# An antibody Fv against a Planktothrix threonine/serine exporter-like N-terminal domain-containing protein

Target sequence: MTPTVLPEIDQKFHLVLLTARLLLQNSAATERVHRVTHQLADSLGIEARLLVSYEAITLTTKIHNQFYSRISIPIPVMKINMMVITQVMRLVDDIQQGHKTLEQLTDELELINYH

Starting Fv, each chain numbered sequentially: VH: QVQLPESGPRLVKPSETLSLTCSVSGESISRFIYSWTWIRQHPGKGLEWIGNIDVRGNTNYSPSLKTRLTISIDTSKNQFYLRLNSATAADTAVYYCARGRILYLLPWRKVYLLDVWGQGTTVTVSS VL: DIVMTQSPLSLPVTPGEPASISCRSSQSLLLSNGYSALDWYLQKPGQSPQLLIYLASYRESGVPDRFSGSGSGTYFTLKISRVEAEDVGVYYCMQIFQSPATFGQGTKVEIK

Folding the sequences together gives this model.
């Protein structure tokens, strides 16, 4: 069990993991998943490293010289939906450019996930 | 800036239906980061959670009220509703609506914090 | 349902003095991720409740730092380091561990 961190950091961590999962489950190439995920993490001010394995997506971050990891379980069926990939990439670009708030990012990613 | 005024009849006769509206102003109700909650406060007593609804229409109801309770949402009107059938004197209370702000608690848990409350409306069920 | 029990139910205070309110749950509120699913609310006279503390120990934005929460599992404490006149009202703990969410009975804090 990973030690508890500040709740606001877990919110950002959730968004980074959700982004990686949405890209991967919609057949984005692994290199794109890593690139877009790191772009988002940087934009949110968290240092994060992504490990994609057969069973899970693991995201590790460094907080106050300690490493924390969180895990997301991939869905059992892969989708092919390039529109999702494009939507996620545009959202990450919008956050990077300061055009969207964290609240807007969360809402729009959850809307994509609901679909 | 977000406000949650409650409205509806202040007097309800026993066996009739208690119906309340919460009107959300200052933001869209159509957000995945919020849940919309009803709470009541009985005269001289503490707070009782009634139930909630999210924009997807998922509801959670207090088991003690579940058989009489319907919570619904209308995103086009920016409102959500409480309907409590077969009212009795025990339903006399101040009714609040509240916004639940999502908090993700990794790895797989989320909770809602009641961060904005309406001013409350008194409903009396009188025989 | 999880029963939440507050103590004391009435707490007369002198401004400038510390105050402490306890809340006990009938079962553990400890989540697998290490947070405790316990919130604190204040209902000032004539007002709606307002969120003070969430997950046992985190202050909501805008809440003065004289308020602090502690505890884990089944026993929780809200402390006010130096009570001010504006702090009067009824304090409620609320568990959000499972549905239905449940509140303590309330602790009425009032000036002596």
């Amino acid at each position: 069990m990973t030690p508890t961190v500040l709740p606001e950091i877990d919110q950002k961590f959730h968004l980074v993991l959700l982004t990686a999962r949405l890209l991967l489950q919609n057949s984005a190439a692994t290199e794109r998943v890593h690139r877009v995920t790191h772009q988002l993490a940087d934009s949110l001010g968290i240092e994060a490293r992504l490990l994609v394995s057969y069973e899970a997506i693991t995201l590790t971050t460094k907080i106050h010289n300690q490493f924390y990891s969180r895990i997301s379980i991939p869905i059992p069926v892969m989708k092919i939906n390039m529109m999702v990939i494009t939507q996620v990439m545009r959202l990450v670009d919008d956050i990077q450019q300061g055009h969207k708030t964290l609240e807007q990012l969360t809402d729009e990613l959850e809307l994509i996930n609901y679909h | 800036q977000v406000q949650l005024p409650e409205s509806g009849p202040r007097l309800v006769k026993p066996s009739e239906t208690l119906s309340l509206t919460c009107s959300v102003s200052g933001e869209s109700i159509s957000r995945f980061i919020y849940s919309w909650t009803w709470i009541r406060q009985h005269p001289g007593k503490g707070l009782e959670w009634i139930g909630n609804i999210d924009v997807r229409g998922n509801t959670n109801y207090s088991p003690s009220l579940k058989t009489r309770l319907t919570i619904s949402i209308d995103t086009s009107k920016n409102q959500f509703y409480l309907r409590l059938n077969s009212a009795t004197a025990a339903d006399t209370a101040v009714y609040y609506c509240a916004r639940g702000r999502i908090l993700y608690l990794l790895p797989w848990r989320k909770v809602y914090l009641l961060d904005v409350w309406g001013q409350g409306t008194t409903v009396t069920v009188s025989s | 349902d999880i029963v939440m029990t507050q103590s004391p139910l009435s707490l007369p205070v002198t401004p400038g003095e510390p105050a402490s309110i306890s809340c006990r749950s009938s079962q553990s509120l400890l989540l697998s991720n290490g947070y405790s699913a316990l919130d604190w609310y204040l209902q000032k006279p004539g007002q709606s409740p307002q969120l003070l503390i969430y997950l046992a120990s985190y202050r909501e934005s805008g809440v003065p730092d004289r308020f602090s929460g502690s505890g884990s599992g089944t026993y929780f404490t809200l402390k006010i380091s130096r009570v001010e006149a504006e702090d009067v009202g009824v304090y409620y703990c609320m568990q959000i561990f499972q549905s239905p969410a449940t509140f303590g009975q309330g602790t009425k804090v009032e000036i002596k």

All structures and binding changes here are computed predictions, not laboratory measurements.

## The heavy-chain loops and CDR-L1

The first design carries VH p.Trp108Pro, replacing a CDR-H3 tryptophan that lies against target Ile71, Ser72 and Ile73. With this substitution, the binder is expected to bind more tightly, and it becomes the running best. Proline only grazes Ile71, but VH Leu106 gains contact with that residue and a hydrogen bond to the backbone at target Asp10. Proline may favor a loop shape that seats Leu106 better.

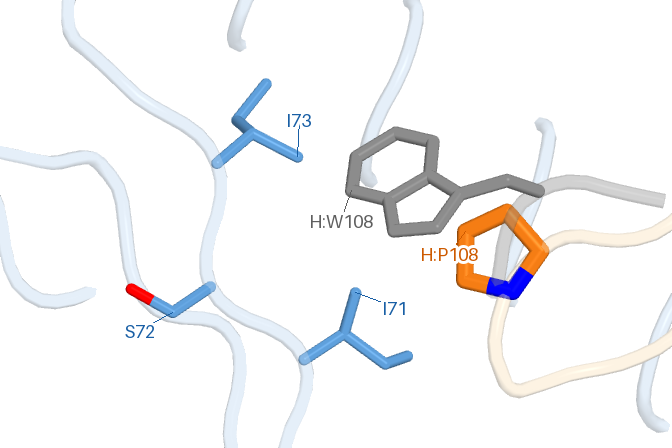
VH p.Trp108Pro beside target Ile71, Ser72 and Ile73, with the old side chain gray, the new one orange and the target blue. Dashes in these pictures mark polar contacts in a single prediction; the text goes by what most predictions agree on, which may be fewer bonds.

Next, VH p.Arg31Asn removes salt bridges to target Glu103 and Asp107, while VL p.Leu55Val shortens a contact with target Pro7. Under this pair, predicted affinity falls steeply, and no reliable complex emerges. Losing a positive charge beside two carboxylates is a plausible cause, though the valine may contribute.

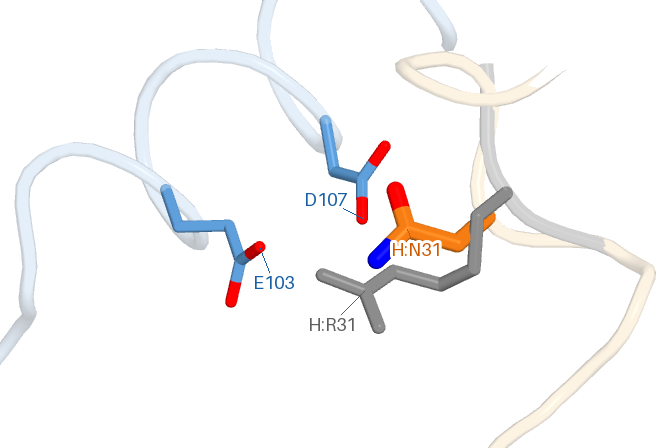
VH p.Arg31Asn beside target Glu103 and Asp107.

VL p.Asn33Phe replaces a CDR-L1 residue that brushes target Pro3 and Thr4. The model suggests that it leaves affinity lower than before. The ring only skims target Pro3, Tyr68 and Ser69, so it probably buries too little surface to be useful.

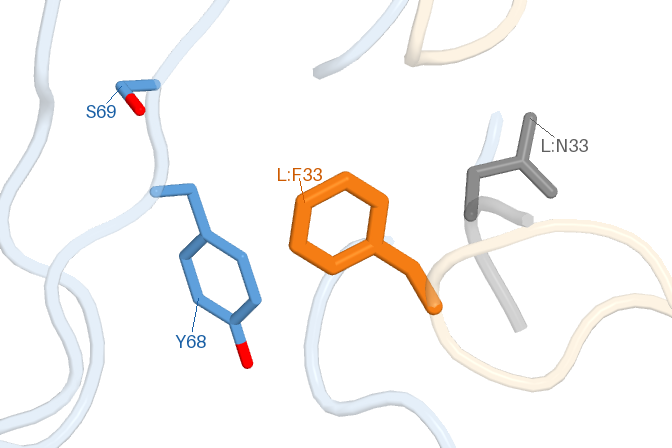
VL p.Asn33Phe near target Tyr68 and Ser69.

VH p.Phe32Lys, p.Ile33Arg and p.Tyr104Asn come together. Phe32 rests on target Glu110, Leu111 and Tyr114; Ile33 on Glu103, Thr106 and Asp107; and Tyr104 on His14 and Thr106, with hydrogen bonds to Gln11 and Glu110. With all three replaced, binding is expected to be far weaker. The binder cannot be placed confidently, suggesting that positive charge is no substitute for this combined packing.

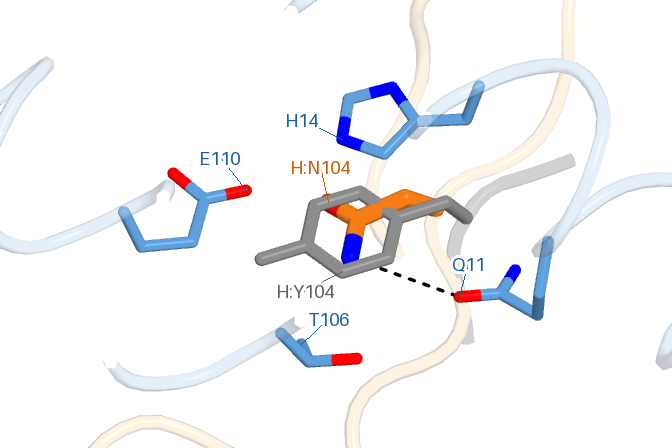
VH p.Tyr104Asn among target Gln11, His14, Thr106 and Glu110.

## The acidic helix and the N-terminal segment

VH p.Tyr34Arg replaces a hydrogen-bond partner of target Glu103. It comes with VL p.Gly34Lys, at the fringe by target Pro3, and VL p.Leu55Gly, which removes a side chain from target Pro7. Under these substitutions, computed affinity moves downward. Arg34 forms a salt bridge with Glu103, but Lys34 hardly reaches target Thr2, Gly55 makes no lasting contact, and VH Tyr104 loses its backbone hydrogen bond with target Gln11. The losses apparently outweigh the new ion pair.

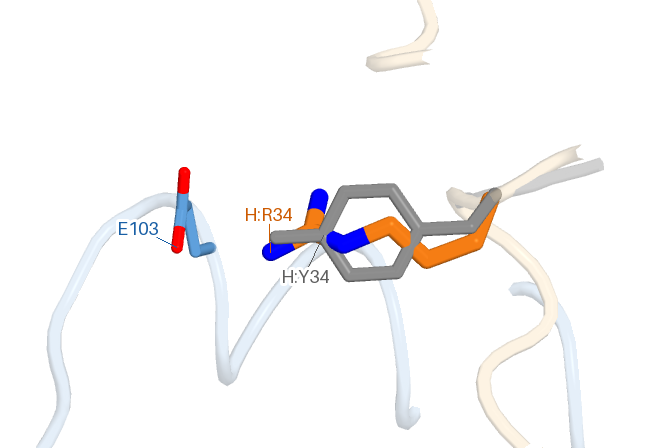
VH p.Tyr34Arg beside target Glu103.

VH p.Arg31Lys alters the partner of target Glu103 and Asp107, while VH p.Arg56Gly removes a CDR-H2 arginine that pairs with target Glu110 and leans on Tyr114. The model suggests that the pair raises affinity, making this the running best. Lys31 keeps the Glu103 salt bridge and still lies against Asp107, whereas Gly56 scarcely meets Tyr114. With two salt bridges gone, the contacts do not readily explain the gain.

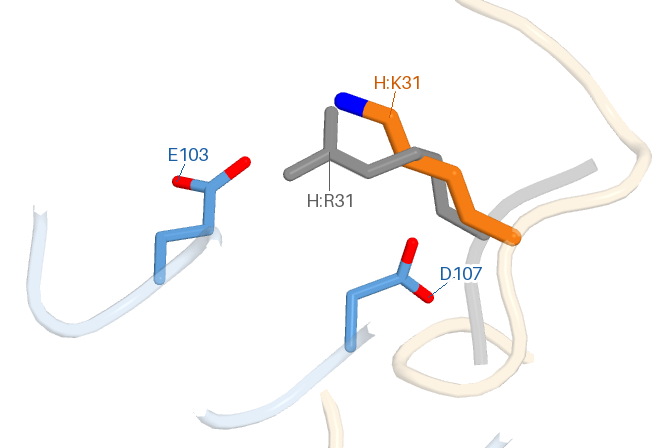
VH p.Arg31Lys beside target Glu103 and Asp107.

The next design combines VL p.Ser32Glu, p.Tyr35Arg and p.Tyr58Phe. Ser32 has no stable contact, Tyr35 covers target Pro7 and hydrogen-bonds to Asp10 and the Leu6 backbone, and Tyr58 rests on target Leu6 and Pro7. With these substitutions, the binder is expected to bind much less tightly. Glu32 finds no partner. Arg35 keeps the backbone bond and pairs with Asp10 but leaves Pro7, while Phe58 loses Leu6. Thinner aromatic cover over this nonpolar patch may be responsible.

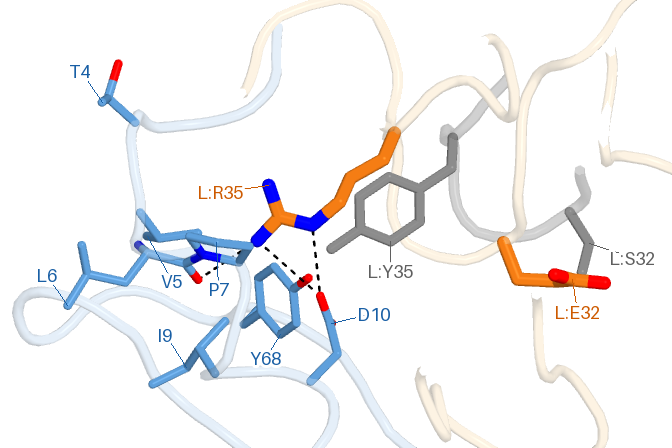
VL p.Tyr35Arg and p.Ser32Glu along target Thr4 to Pro7, Ile9, Asp10 and Tyr68.

## CDR-H3, CDR-H1 and VL position 58

VH p.Leu105Ser changes a CDR-H3 leucine that only brushes target Asp10. Under this single substitution, predicted affinity drops sharply, and no dependable binding mode appears. So light a contact cannot explain that; the leucine may instead support the loop's shape.

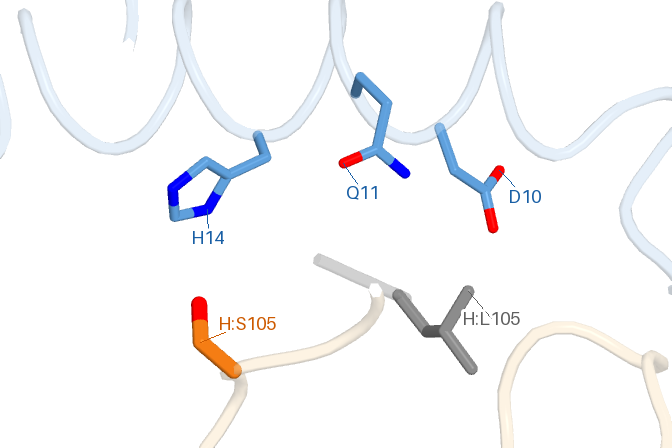
VH p.Leu105Ser near target Asp10, Gln11 and His14.

VH p.Ile33Tyr enlarges the side chain seated among target Glu103, Thr106 and Asp107. The model suggests that affinity ends up far lower, with the binder's placement uncertain. The ring is probably too bulky for a spot that fits isoleucine.

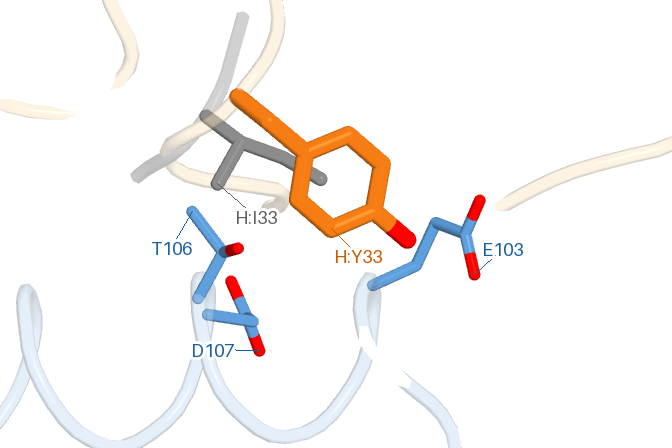
VH p.Ile33Tyr against target Glu103, Thr106 and Asp107.

VH p.Gly56Asp, at the edge of target Tyr114, is joined by VH p.Tyr104Thr and VL p.Tyr58Phe. Tyr104 contacts target Gln11, His14 and Glu110, and Tyr58 covers Leu6 and Pro7. With this trio, binding is expected to weaken greatly, and no convincing complex forms. Threonine may be too short to span the two target helices, and aspartate may repel Glu110, but the effects cannot be separated.

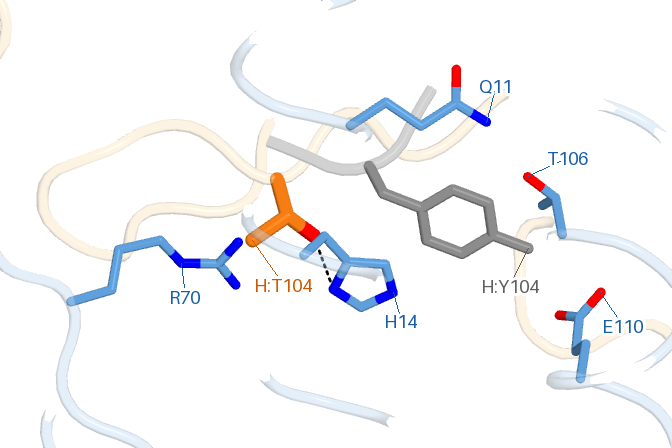
VH p.Tyr104Thr among target Gln11, His14, Arg70, Thr106 and Glu110.

VL p.Tyr58Thr alone shortens the CDR-L2 residue over target Leu6 and Pro7. Under it, modelled affinity declines. Threonine keeps Pro7 but loses Leu6, as phenylalanine did, so the full reach of tyrosine seems useful.

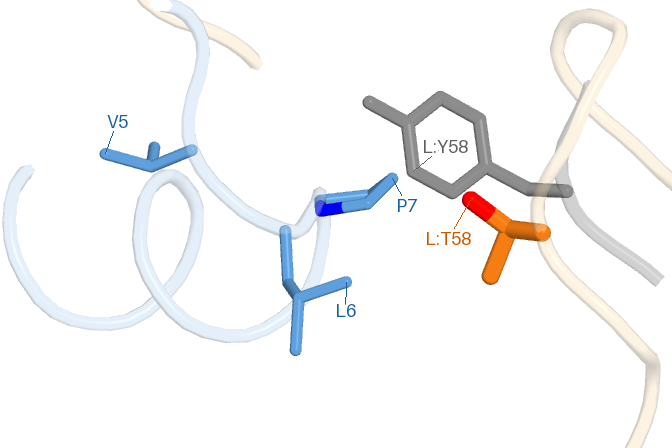
VL p.Tyr58Thr beside target Val5, Leu6 and Pro7.

VL p.Tyr58Met changes the same contact, alongside VH p.Ile102Leu and p.Pro107Glu, whose original residues graze target Gln11 and Ile71, respectively. The model suggests that these leave affinity much lower, without a trustworthy pose. Removing the proline could loosen CDR-H3, adding to any cost of losing the tyrosine.

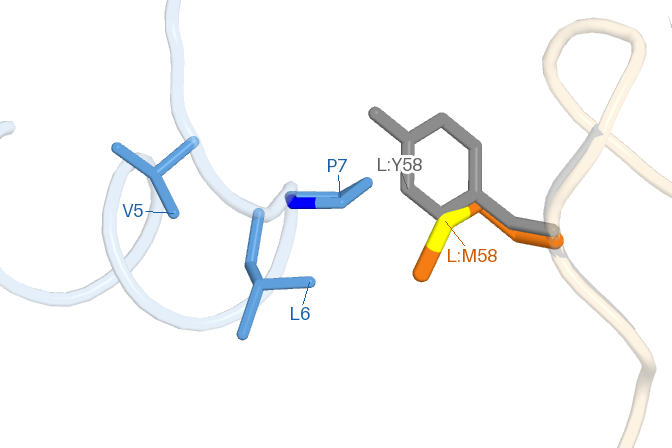
VL p.Tyr58Met beside target Val5, Leu6 and Pro7.

VH p.Tyr104Gln and VL p.Tyr58His replace both the tyrosine on target His14 and Glu110 and the one on Leu6 and Pro7. With this pair, the binder is expected to bind far more weakly. Its position is unresolved, perhaps because smaller polar side chains bury less surface at both sites.

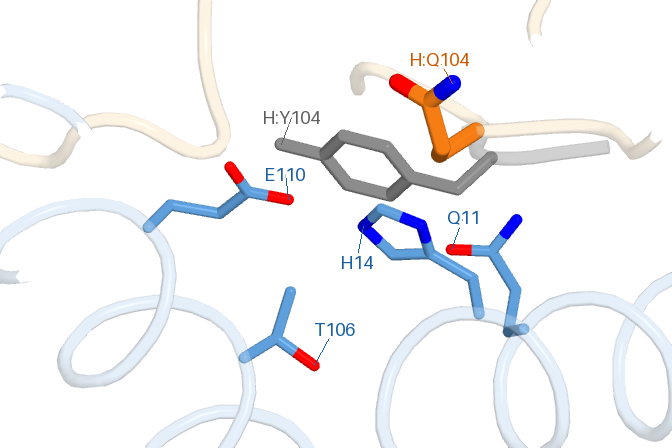
VH p.Tyr104Gln among target Gln11, His14, Thr106 and Glu110.

VH p.Tyr104Trp enlarges the ring on target His14 and Glu110, together with VL p.Leu30Val and p.Gly34Tyr, at positions lacking persistent contacts. Under these substitutions, predicted affinity moves upward, and this becomes the running best. Trp104 keeps the backbone hydrogen bond with target Gln11 and adds Thr106, while VL Tyr34 settles on target Leu6 and Tyr68. Val30 stays out of contact, and VH Tyr34 loses its bond to target Glu103. Added aromatic packing is the likely benefit, though neither ring can be credited alone.

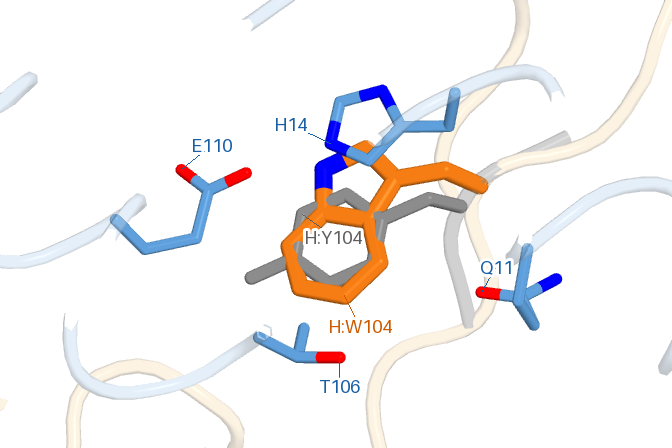
VH p.Tyr104Trp among target Gln11, His14, Thr106 and Glu110.

VH p.Phe32Arg replaces the ring on target Glu110, Leu111 and Tyr114, while VH p.Pro108Met changes the proline now resting on target Ile71. The model suggests that the pair lowers affinity. Arg32 keeps the same neighbors and the backbone hydrogen bond with target Asp107, and Met108 adds target Ile73. The contacts show no obvious loss; poorer nonpolar packing or a more flexible loop could be the cause.

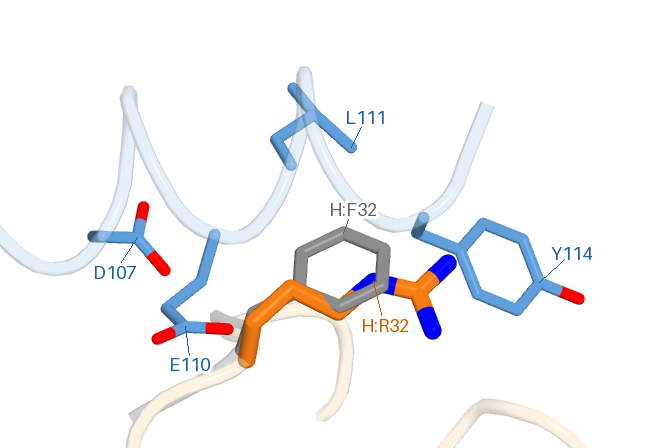
VH p.Phe32Arg beside target Asp107, Glu110, Leu111 and Tyr114.

## The whole interface

The best design carries VH p.Arg31Lys, p.Arg56Gly, p.Tyr104Trp and p.Trp108Pro with VL p.Leu30Val and p.Gly34Tyr. It is predicted to bind far more tightly than the starting Fv, through a confidently modelled interface.

Final sequence: VH: QVQLPESGPRLVKPSETLSLTCSVSGESISKFIYSWTWIRQHPGKGLEWIGNIDVGGNTNYSPSLKTRLTISIDTSKNQFYLRLNSATAADTAVYYCARGRILWLLPPRKVYLLDVWGQGTTVTVSS VL: DIVMTQSPLSLPVTPGEPASISCRSSQSLVLSNYYSALDWYLQKPGQSPQLLIYLASYRESGVPDRFSGSGSGTYFTLKISRVEAEDVGVYYCMQIFQSPATFGQGTKVEIK

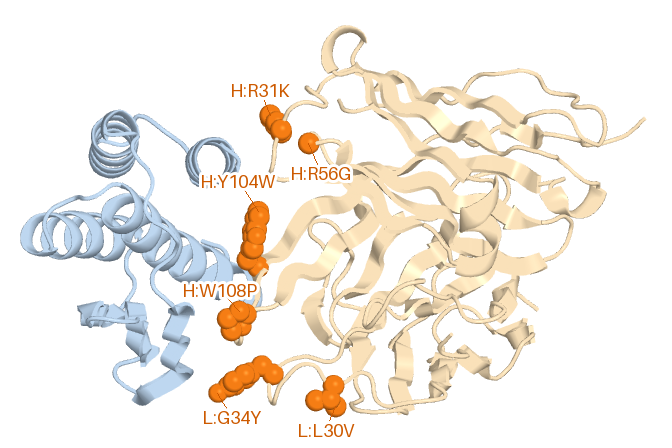
The final complex, with the target pale blue, the binder pale orange and side chains that differ from the start as orange spheres.

Against the target helix running from Glu103 to Tyr114, the predictions favor a positive charge at VH 31, phenylalanine at VH 32 and a compact nonpolar residue at VH 33. They favor a large aromatic at VH 104, spanning target His14, Thr106 and Glu110, followed by leucines at 105 and 106 and prolines at 107 and 108. Around target Leu6 and Pro7, they favor tyrosines at VL 34, 35, 54 and 58. Several of these preferences rest on combined substitutions or on unchanged contacts.

The predictions argue against a bulky ring at VH 33 or VL 33, small polar residues at VH 104 or 105, and shortening VL Tyr58. They also discourage trading tyrosine packing or hydrogen bonds for salt bridges, even where the target is acidic.